Designing a minibinder for a bacterial dTTP/UTP pyrophosphatase

The target is a bacterial dTTP/UTP pyrophosphatase: MQTLILASTSPRRKDILKQFGIKFKVIAPDSDEEAVKKSLKTNNPYEIANIIAYEKAKSVLPKVKKGIILGSDTIVVLKGEILGKPKNKKDAISILSKLSSNTHSVITSIALIDAQTGKSIVTYDESRIYFKKMSPAAVKKYIDENHVLDKAGAYAIQENSDPFVRKTTGSYYNIVGLPIEKLITTLKLWDRI

The starting minibinder is: MPPFDADVVIPSKKLSPETIEELFDKAKERLRERFGLDLSSVQYVLGYVVFEDGSGYVWVAIR

The predicted pose of the binder on its target:
């Protein structure tokens, strides 16, 4: 397999690749994600995540002579609405209160670009998370005890979530930030397509 | 709904690695036939989606 270049600074994505024994290098993407989001003419969450993942990988392309560049983007979707990173603690309270007693999706897109040929593949995985009811006190306690402002949906499944996550379906790693099973499948296809 | 304003979309009731490969080959051929394109001379993006029931689609978009 060619060298994998991770176009992400996410600690969770690095940790997942390491956990599965996938060797990689990191080159931080220089895509202006907010500008990309503002330029999109679609409200389709899957399309948004796919395009952002692709633009991150593409932004690294000029810095790489050889290898497969991996871009990725994770969104939280409740009833068709993308719930982004909270702006502040008040916004985090609002987001978690919306998720309370509801089922939401975590969608993580991956984009792979061959640095030499430009061959590109985009796909995503989707997991569902079933929340218990969260009292206002439980919401505040979670926000006070965890770093939530850098997390879509104001929470991380791997950080103290047992009190409010009833169950999940689909890939656990997709919820954390990288659909490793989908990535491995796509890399196996890579040489055949 | 496929992303990137896909130029070809091919649905399937069952997507596996083998069918994904076959469907990408078919999608590339449809691009060549419909648009008269030499795919070696253009950039394009491949994609695929697999739903929970195992169905899905492949797509190709010219960039």
């Amino acid at each position: 397999m060619q060298t994998l270049i991770l176009a992400s600074t996410s600690p969770r994505r690095k940790d997942i690749l390491k956990q599965f024994g996938i060797k990689f290098k990191v080159i931080a993407p220089d895509s202006d994600e907010e500008a990309v989001k503002k330029s999109l003419k679609t409200n389709n969450p899957y399309e948004i995540a796919n395009i952002i993942a692709y633009e991150k990988a593409k932004s690294v392309l000029p810095k790489v002579k050889k290898g497969i560049i991996l871009g990725s983007d994770t969104i939280v979707v409740l009833k068709g609405e993308i719930l982004g990173k909270p702006k502040n603690k008040k916004d985090a309270i609002s987001i978690l209160s919306k998720l309370s007693s509801n089922t939401h999706s975590v969608i993580t897109s991956i984009a792979l670009i061959d640095a030499q040929t430009g061959k590109s593949i985009v796909t995503y995985d989707e997991s569902r998370i079933y929340f218990k009811k969260m009292s206002p006190a439980a919401v505040k306690k979670y926000i006070d005890e965890n770093h939530v402002l850098d997390k879509a949906g104001a929470y991380a499944i791997q950080e103290n979530s047992d009190p409010f996550v009833r169950k999940t379906t689909g890939s656990y790693y997709n919820i954390v930030g990288l659909p490793i099973e989908k990535l491995i499948t796509t890399l196996k296809l890579w040489d055949r397509i | 709904m496929p992303p990137f304003d896909a130029d070809v979309v091919i649905p399937s009731k069952k997507l596996s690695p083998e069918t994904i490969e076959e469907l990408f080959d078919k999608a590339k051929e449809r691009l060549r036939e419909r648009f008269g394109l030499d795919l070696s001379s253009v950039q394009y993006v491949l994609g695929y989606v697999v739903f929970e029931d195992g169905s899905g689609y492949v797509w190709v978009a010219i960039r």

All structures and binding outcomes described here are computed, and none has been measured.

What happens with Arg34Lys, in the binder's first helix?

Prediction: The design ranks about the same as the start, which remains the running best. Neither positively charged side chain keeps a lasting contact with the target.

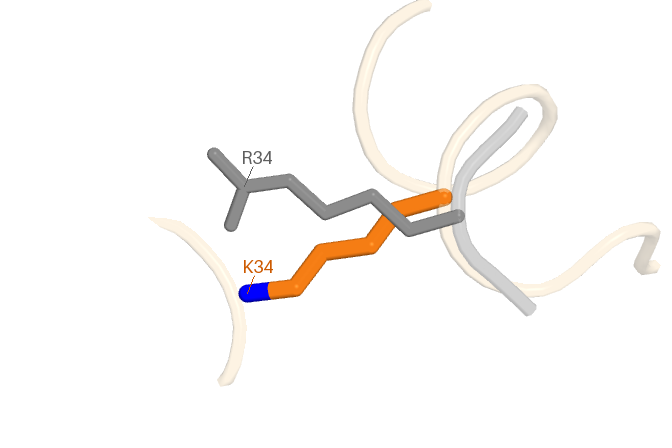
Close-up of Arg34Lys, with the old side chain gray and the new one orange; target residues, blue in the close-ups, are too distant to appear here. Throughout, dashed lines are the polar contacts of just the one model drawn; the text goes by what most predictions agree on, which may be fewer bonds.

How does the binder fare with Pro3Tyr in its opening loop, plus Val45Asn and Val49Ile in its second strand?

Prediction: It ranks far worse and cannot be placed reliably on the target. In the running best, Pro3 grazes target Glu47, Val45 rests against target Tyr54, Ser120 and Val122, and Val49 meets target Tyr124. A polar asparagine may suit the largely nonpolar patch at position 45 poorly, but the three effects cannot be separated.

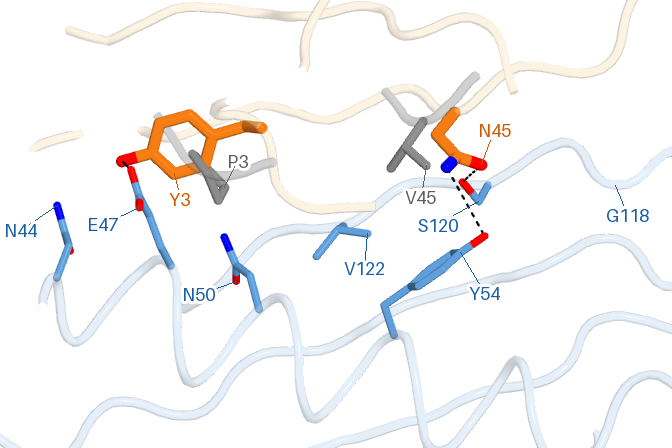
Val45Asn and Pro3Tyr, with target residues including Glu47, Tyr54, Ser120 and Val122.

What does Tyr44Glu do in the second strand?

Prediction: It is computed to be unfavorable. The tyrosine only brushes target Ser120, and the glutamate lies just as lightly against target Gly118 and Ser120, so contacts do not explain the result. Glutamate's weaker preference for strands may contribute.

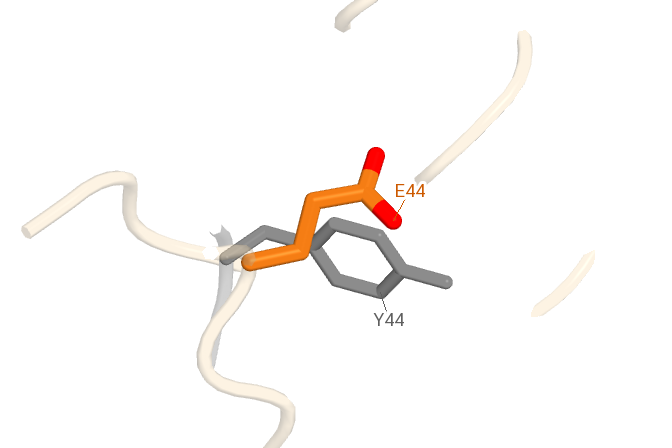
Tyr44Glu, with no target residue near enough to show.

Further along that strand, what comes of Gly47Ser?

Prediction: The design ranks worse. Both residues make only marginal contact with target Val122, but with serine present, binder Phe4 loses its contacts with target Asn50, Ile51 and Tyr54. Glycine has no side chain, so even a small addition may disturb the fit nearby.

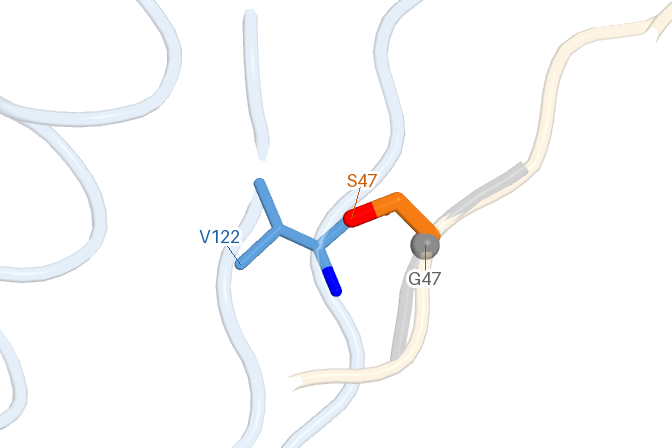
Gly47Ser beside target Val122.

And Tyr48Thr, at the next position?

Prediction: This substitution is predicted to impair binding greatly. The tyrosine lies against target Ile121, Thr123 and Lys182 and hydrogen-bonds to target Thr186. Threonine keeps the backbone pairing with target Val122 and hydrogen-bonds to target Thr123, but it loses the packing and the Thr186 bond, probably because it is too short.

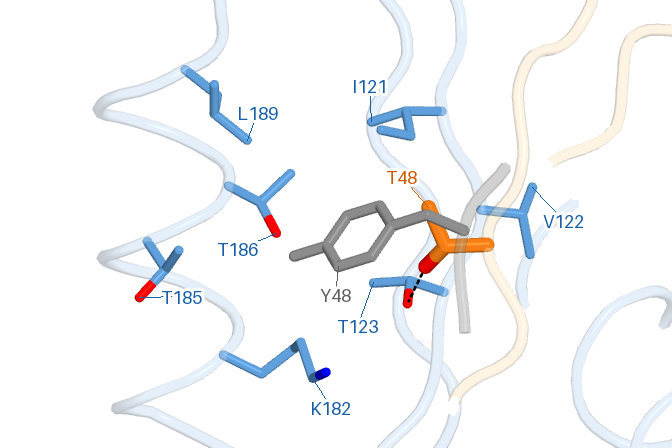
Tyr48Thr, with target residues including Ile121, Thr123, Lys182 and Thr186.

What is the effect of Phe24Asp in the first helix?

Prediction: The design ranks far worse, and its position on the target becomes uncertain. The phenylalanine rests on target Ile193. Aspartate is costly to remove from water, so it probably suits this nonpolar setting poorly, and it may also unsettle the binder's fold.

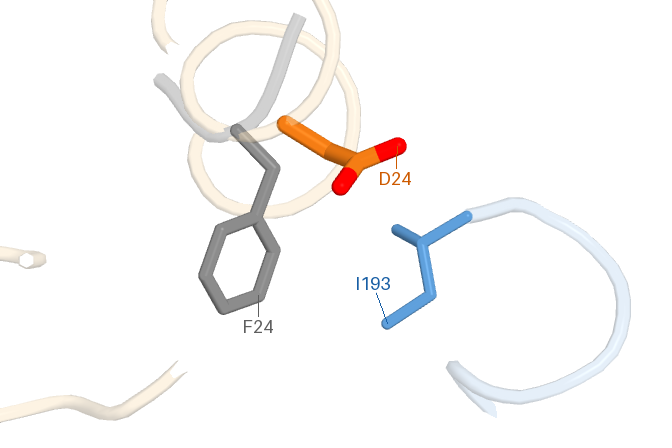
Phe24Asp near target Ile193, with the variant overlaid on the earlier design's pose.

How does Phe4Pro, in the opening loop, compare?

Prediction: The ranking is essentially unchanged, and the start is still the running best. Phenylalanine sits among target Asn50, Ile51, Tyr54 and Val122, whereas proline meets target Glu47. Binder Val45 also loses target Val122. A residue with extensive contacts can apparently still be replaceable.

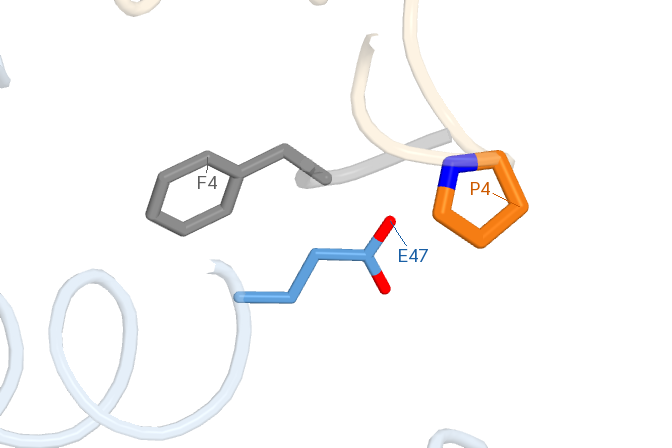
Phe4Pro near target Glu47, with the old binder overlaid on the new pose.

What follows from Val45Ile in the second strand?

Prediction: It is predicted to improve binding, and this design becomes the running best. Isoleucine keeps valine's contacts with target Tyr54 and Ser120 but not with Val122. Meanwhile, binder Pro3 gains target Ile51 and binder Phe4 loses target Asn50. These exchanges do not clearly explain the gain, though a slightly larger branched, nonpolar side chain may fill the site better while still suiting a strand.

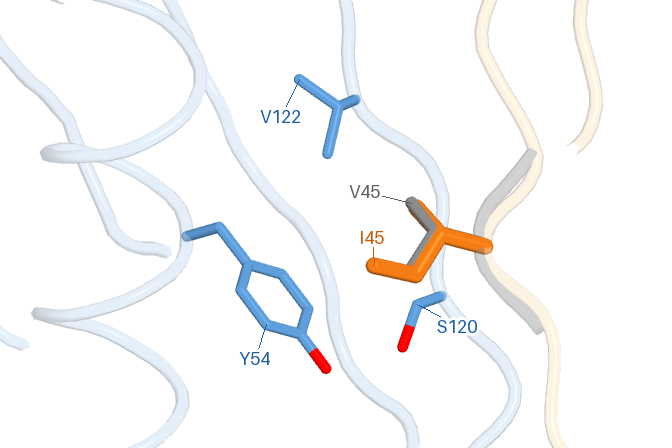
Val45Ile with target Tyr54, Ser120 and Val122.

With Ile45 carried forward, what do Pro17Val, Thr19Val and Glu21Ala do together in the first helix?

Prediction: The design ranks better, and all three substitutions join the running best. Pro17 only skims target Leu189 and Arg192, while Val17 settles against that leucine. Position 19 has no persistent target contact before or after. Ala21 gives up glutamate's packing against target Arg192 and Ile193 and its salt bridge to the arginine, but binder Glu18 takes over the bridge.

Elsewhere, binder Phe4 gains target Asn50 and Val122, while binder Pro3 and Phe24 lose target Ile51 and Ile193, respectively. The nonpolar contact at position 17 and the relocated salt bridge may both help, but no single substitution can be credited.

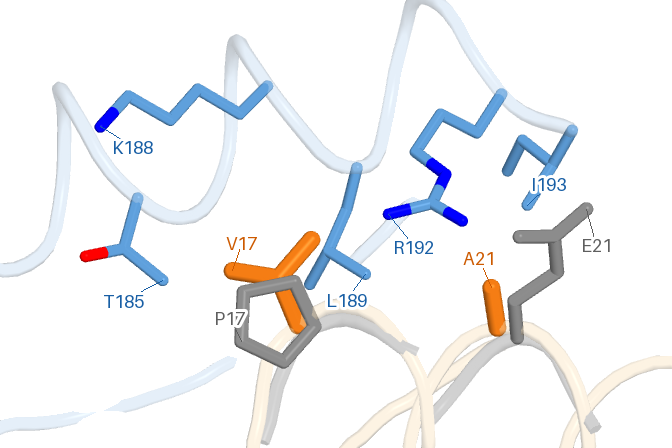
Pro17Val and Glu21Ala, with target residues including Leu189, Arg192 and Ile193.

How does the second strand respond to Gly47Ile?

Prediction: The substitution is computed to be strongly unfavorable. The glycine lightly touches target Val122, and with isoleucine no dependable bound arrangement emerges. Together with the serine result, this suggests there is little room for a side chain.

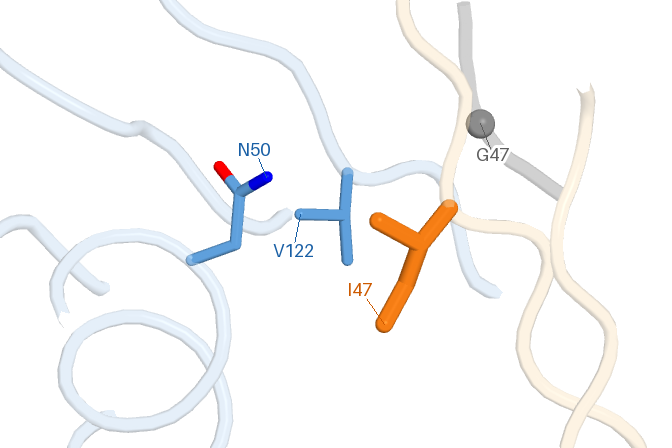
Gly47Ile near target Asn50 and Val122, overlaid on the earlier design's pose.

What about Phe51Asn, later in the same strand?

Prediction: It is computed to be roughly neutral and is not kept. Phenylalanine makes only glancing contact with target Tyr124, and asparagine makes no stable target contact, so there seems to be little to lose here.

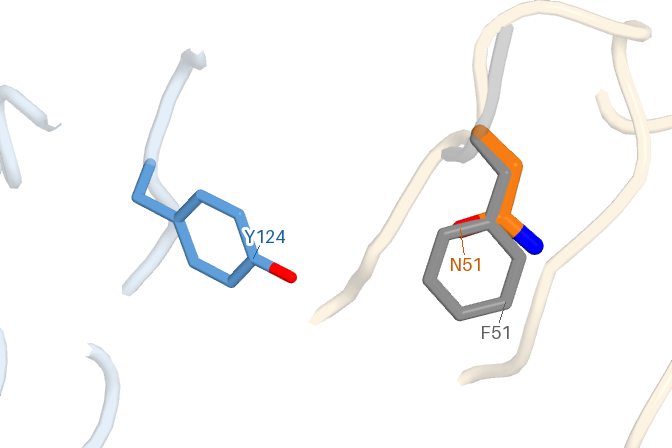
Phe51Asn beside target Tyr124.

What if Gly47Lys and Tyr48Leu are combined with Glu52Ser in the following loop?

Prediction: The design ranks far worse, with no trustworthy placement on the target. In the running best, Gly47 and Glu52 merely brush target Val122 and Thr169, respectively, while Tyr48 holds its earlier contacts and also reaches target Leu189. Crowding at position 47 and loss of the tyrosine are both plausible causes.

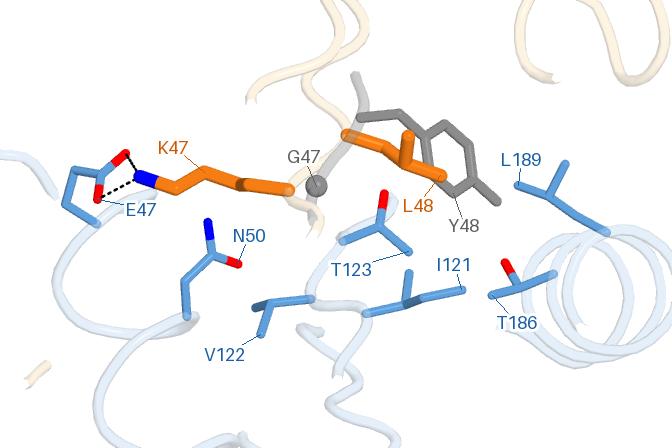
Tyr48Leu and Gly47Lys, with target residues including Ile121, Val122, Thr186 and Leu189.

How do Phe4Tyr in the opening loop and Leu46Arg and Tyr48Trp in the second strand fare as a set?

Prediction: They are predicted to impair binding severely, leaving the complex too uncertain to read new contacts from. Beforehand, Phe4 lies against target Asn50, Ile51, Tyr54 and Val122, and the Leu46 backbone pairs with target Ser120 and Val122. Arginine brings a charge beside that pairing, and tryptophan may be unable to copy tyrosine's bond to target Thr186. The share of each substitution is unknown.

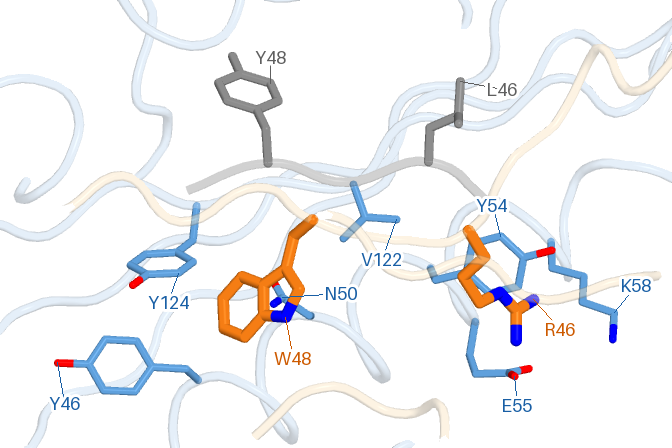
Tyr48Trp and Leu46Arg overlaid on the earlier design's pose, with target residues including Tyr54, Val122 and Tyr124.

What results from Ile45Val and Tyr48Gln in the strand, with Glu52Val in the loop?

Prediction: This design ranks far worse and finds no convincing binding position. It shortens the side chain lying against target Tyr54, Ser120 and Val122, removes the ring beside target Ile121 and Leu189, and alters a faint contact with target Thr169. The earlier single substitutions make positions 45 and 48 the likelier sources, without settling the matter.

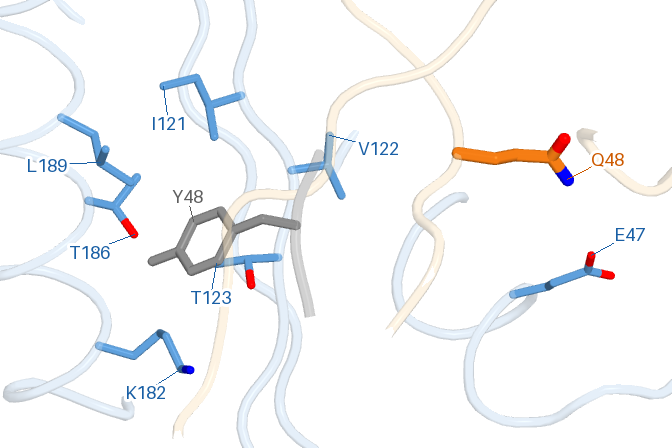
Tyr48Gln overlaid on the earlier design's pose, with target residues including Ile121, Thr123, Lys182 and Thr186.

What happens when Tyr48Phe keeps the ring and removes its hydroxyl?

Prediction: The change is computed to be highly unfavorable. Phenylalanine preserves the backbone bonds to target Val122 and Thr123 and the packing against target Ile121, Thr123, Lys182 and Leu189. It touches target Thr186 but cannot hydrogen-bond to it, which suggests that this bond is an important part of what tyrosine supplies.

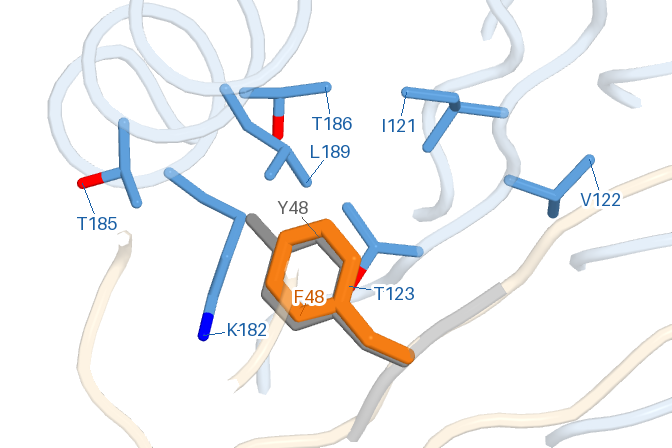
Tyr48Phe, with target residues including Ile121, Lys182, Thr186 and Leu189.

Where does Tyr48Val leave the design?

Prediction: It ranks far worse. Valine retains the backbone bonds to target Val122 and Thr123 but loses the ring's packing and the bond to target Thr186. As in the Tyr48Phe design, binder Phe24 regains target Ile193 without making up the difference. Strand pairing alone appears insufficient here.

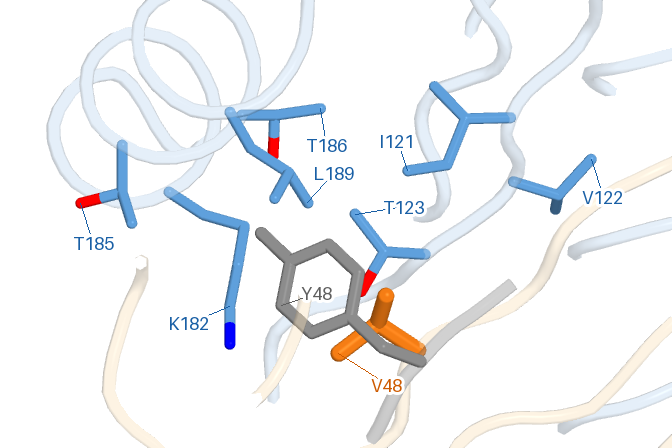
Tyr48Val, with target residues including Ile121, Val122, Thr123 and Thr186.

What does Ile20Leu do in the first helix?

Prediction: The design ranks about level with the running best, and the substitution is not kept. Both side chains rest against target Leu189. Binder Phe24 gains target Leu189 and Ile193, and binder Leu46 gains target Ile193, while binder Ile45 loses target Val122. Added contacts do not necessarily raise the ranking.

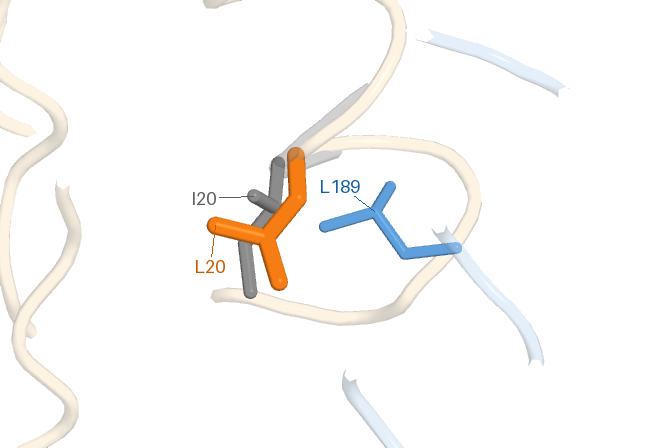
Ile20Leu beside target Leu189.

The best design overall carries Pro17Val, Thr19Val, Glu21Ala and Val45Ile. It ranks better than the start, and its interface is predicted with confidence. Its sequence is: MPPFDADVVIPSKKLSVEVIAELFDKAKERLRERFGLDLSSVQYILGYVVFEDGSGYVWVAIR

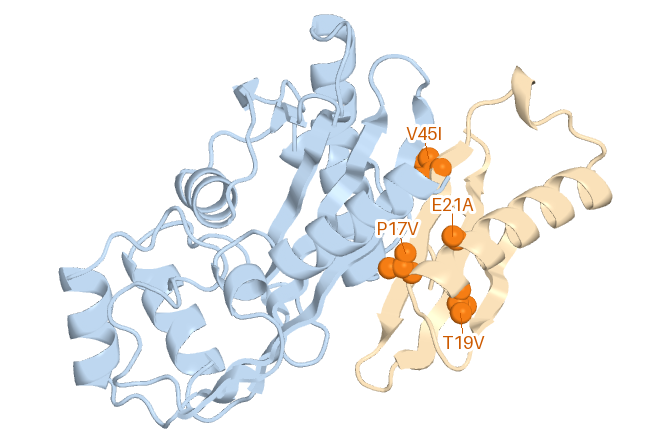
The whole final complex, with the target pale blue, the binder pale orange and side chains that differ from the start as orange spheres.

The predictions favor a binder strand that pairs with the target's strand, through backbone bonds from binder positions 46 and 48 to target Ser120 and Val122. Above all, they favor tyrosine at 48, with its ring against target Ile121, Thr123, Lys182 and Leu189 and its hydroxyl bonded to target Thr186. Glycine is preferred at 47, and isoleucine over valine at 45, facing target Tyr54. Binder Val49 and Trp59 add nonpolar contacts with target Tyr124 and Val122, respectively, though neither is tested alone.

In the binder's first helix, the favored design places nonpolar side chains at 17 and 20 against target Leu189, Phe24 against target Ile121, and an acidic residue within reach of target Arg192. Binder positions 4, 20, 34 and 51 tolerate the single substitutions tried. The predictions argue against replacing Tyr48, adding a side chain at 47, or putting an acidic residue at 24 or 44.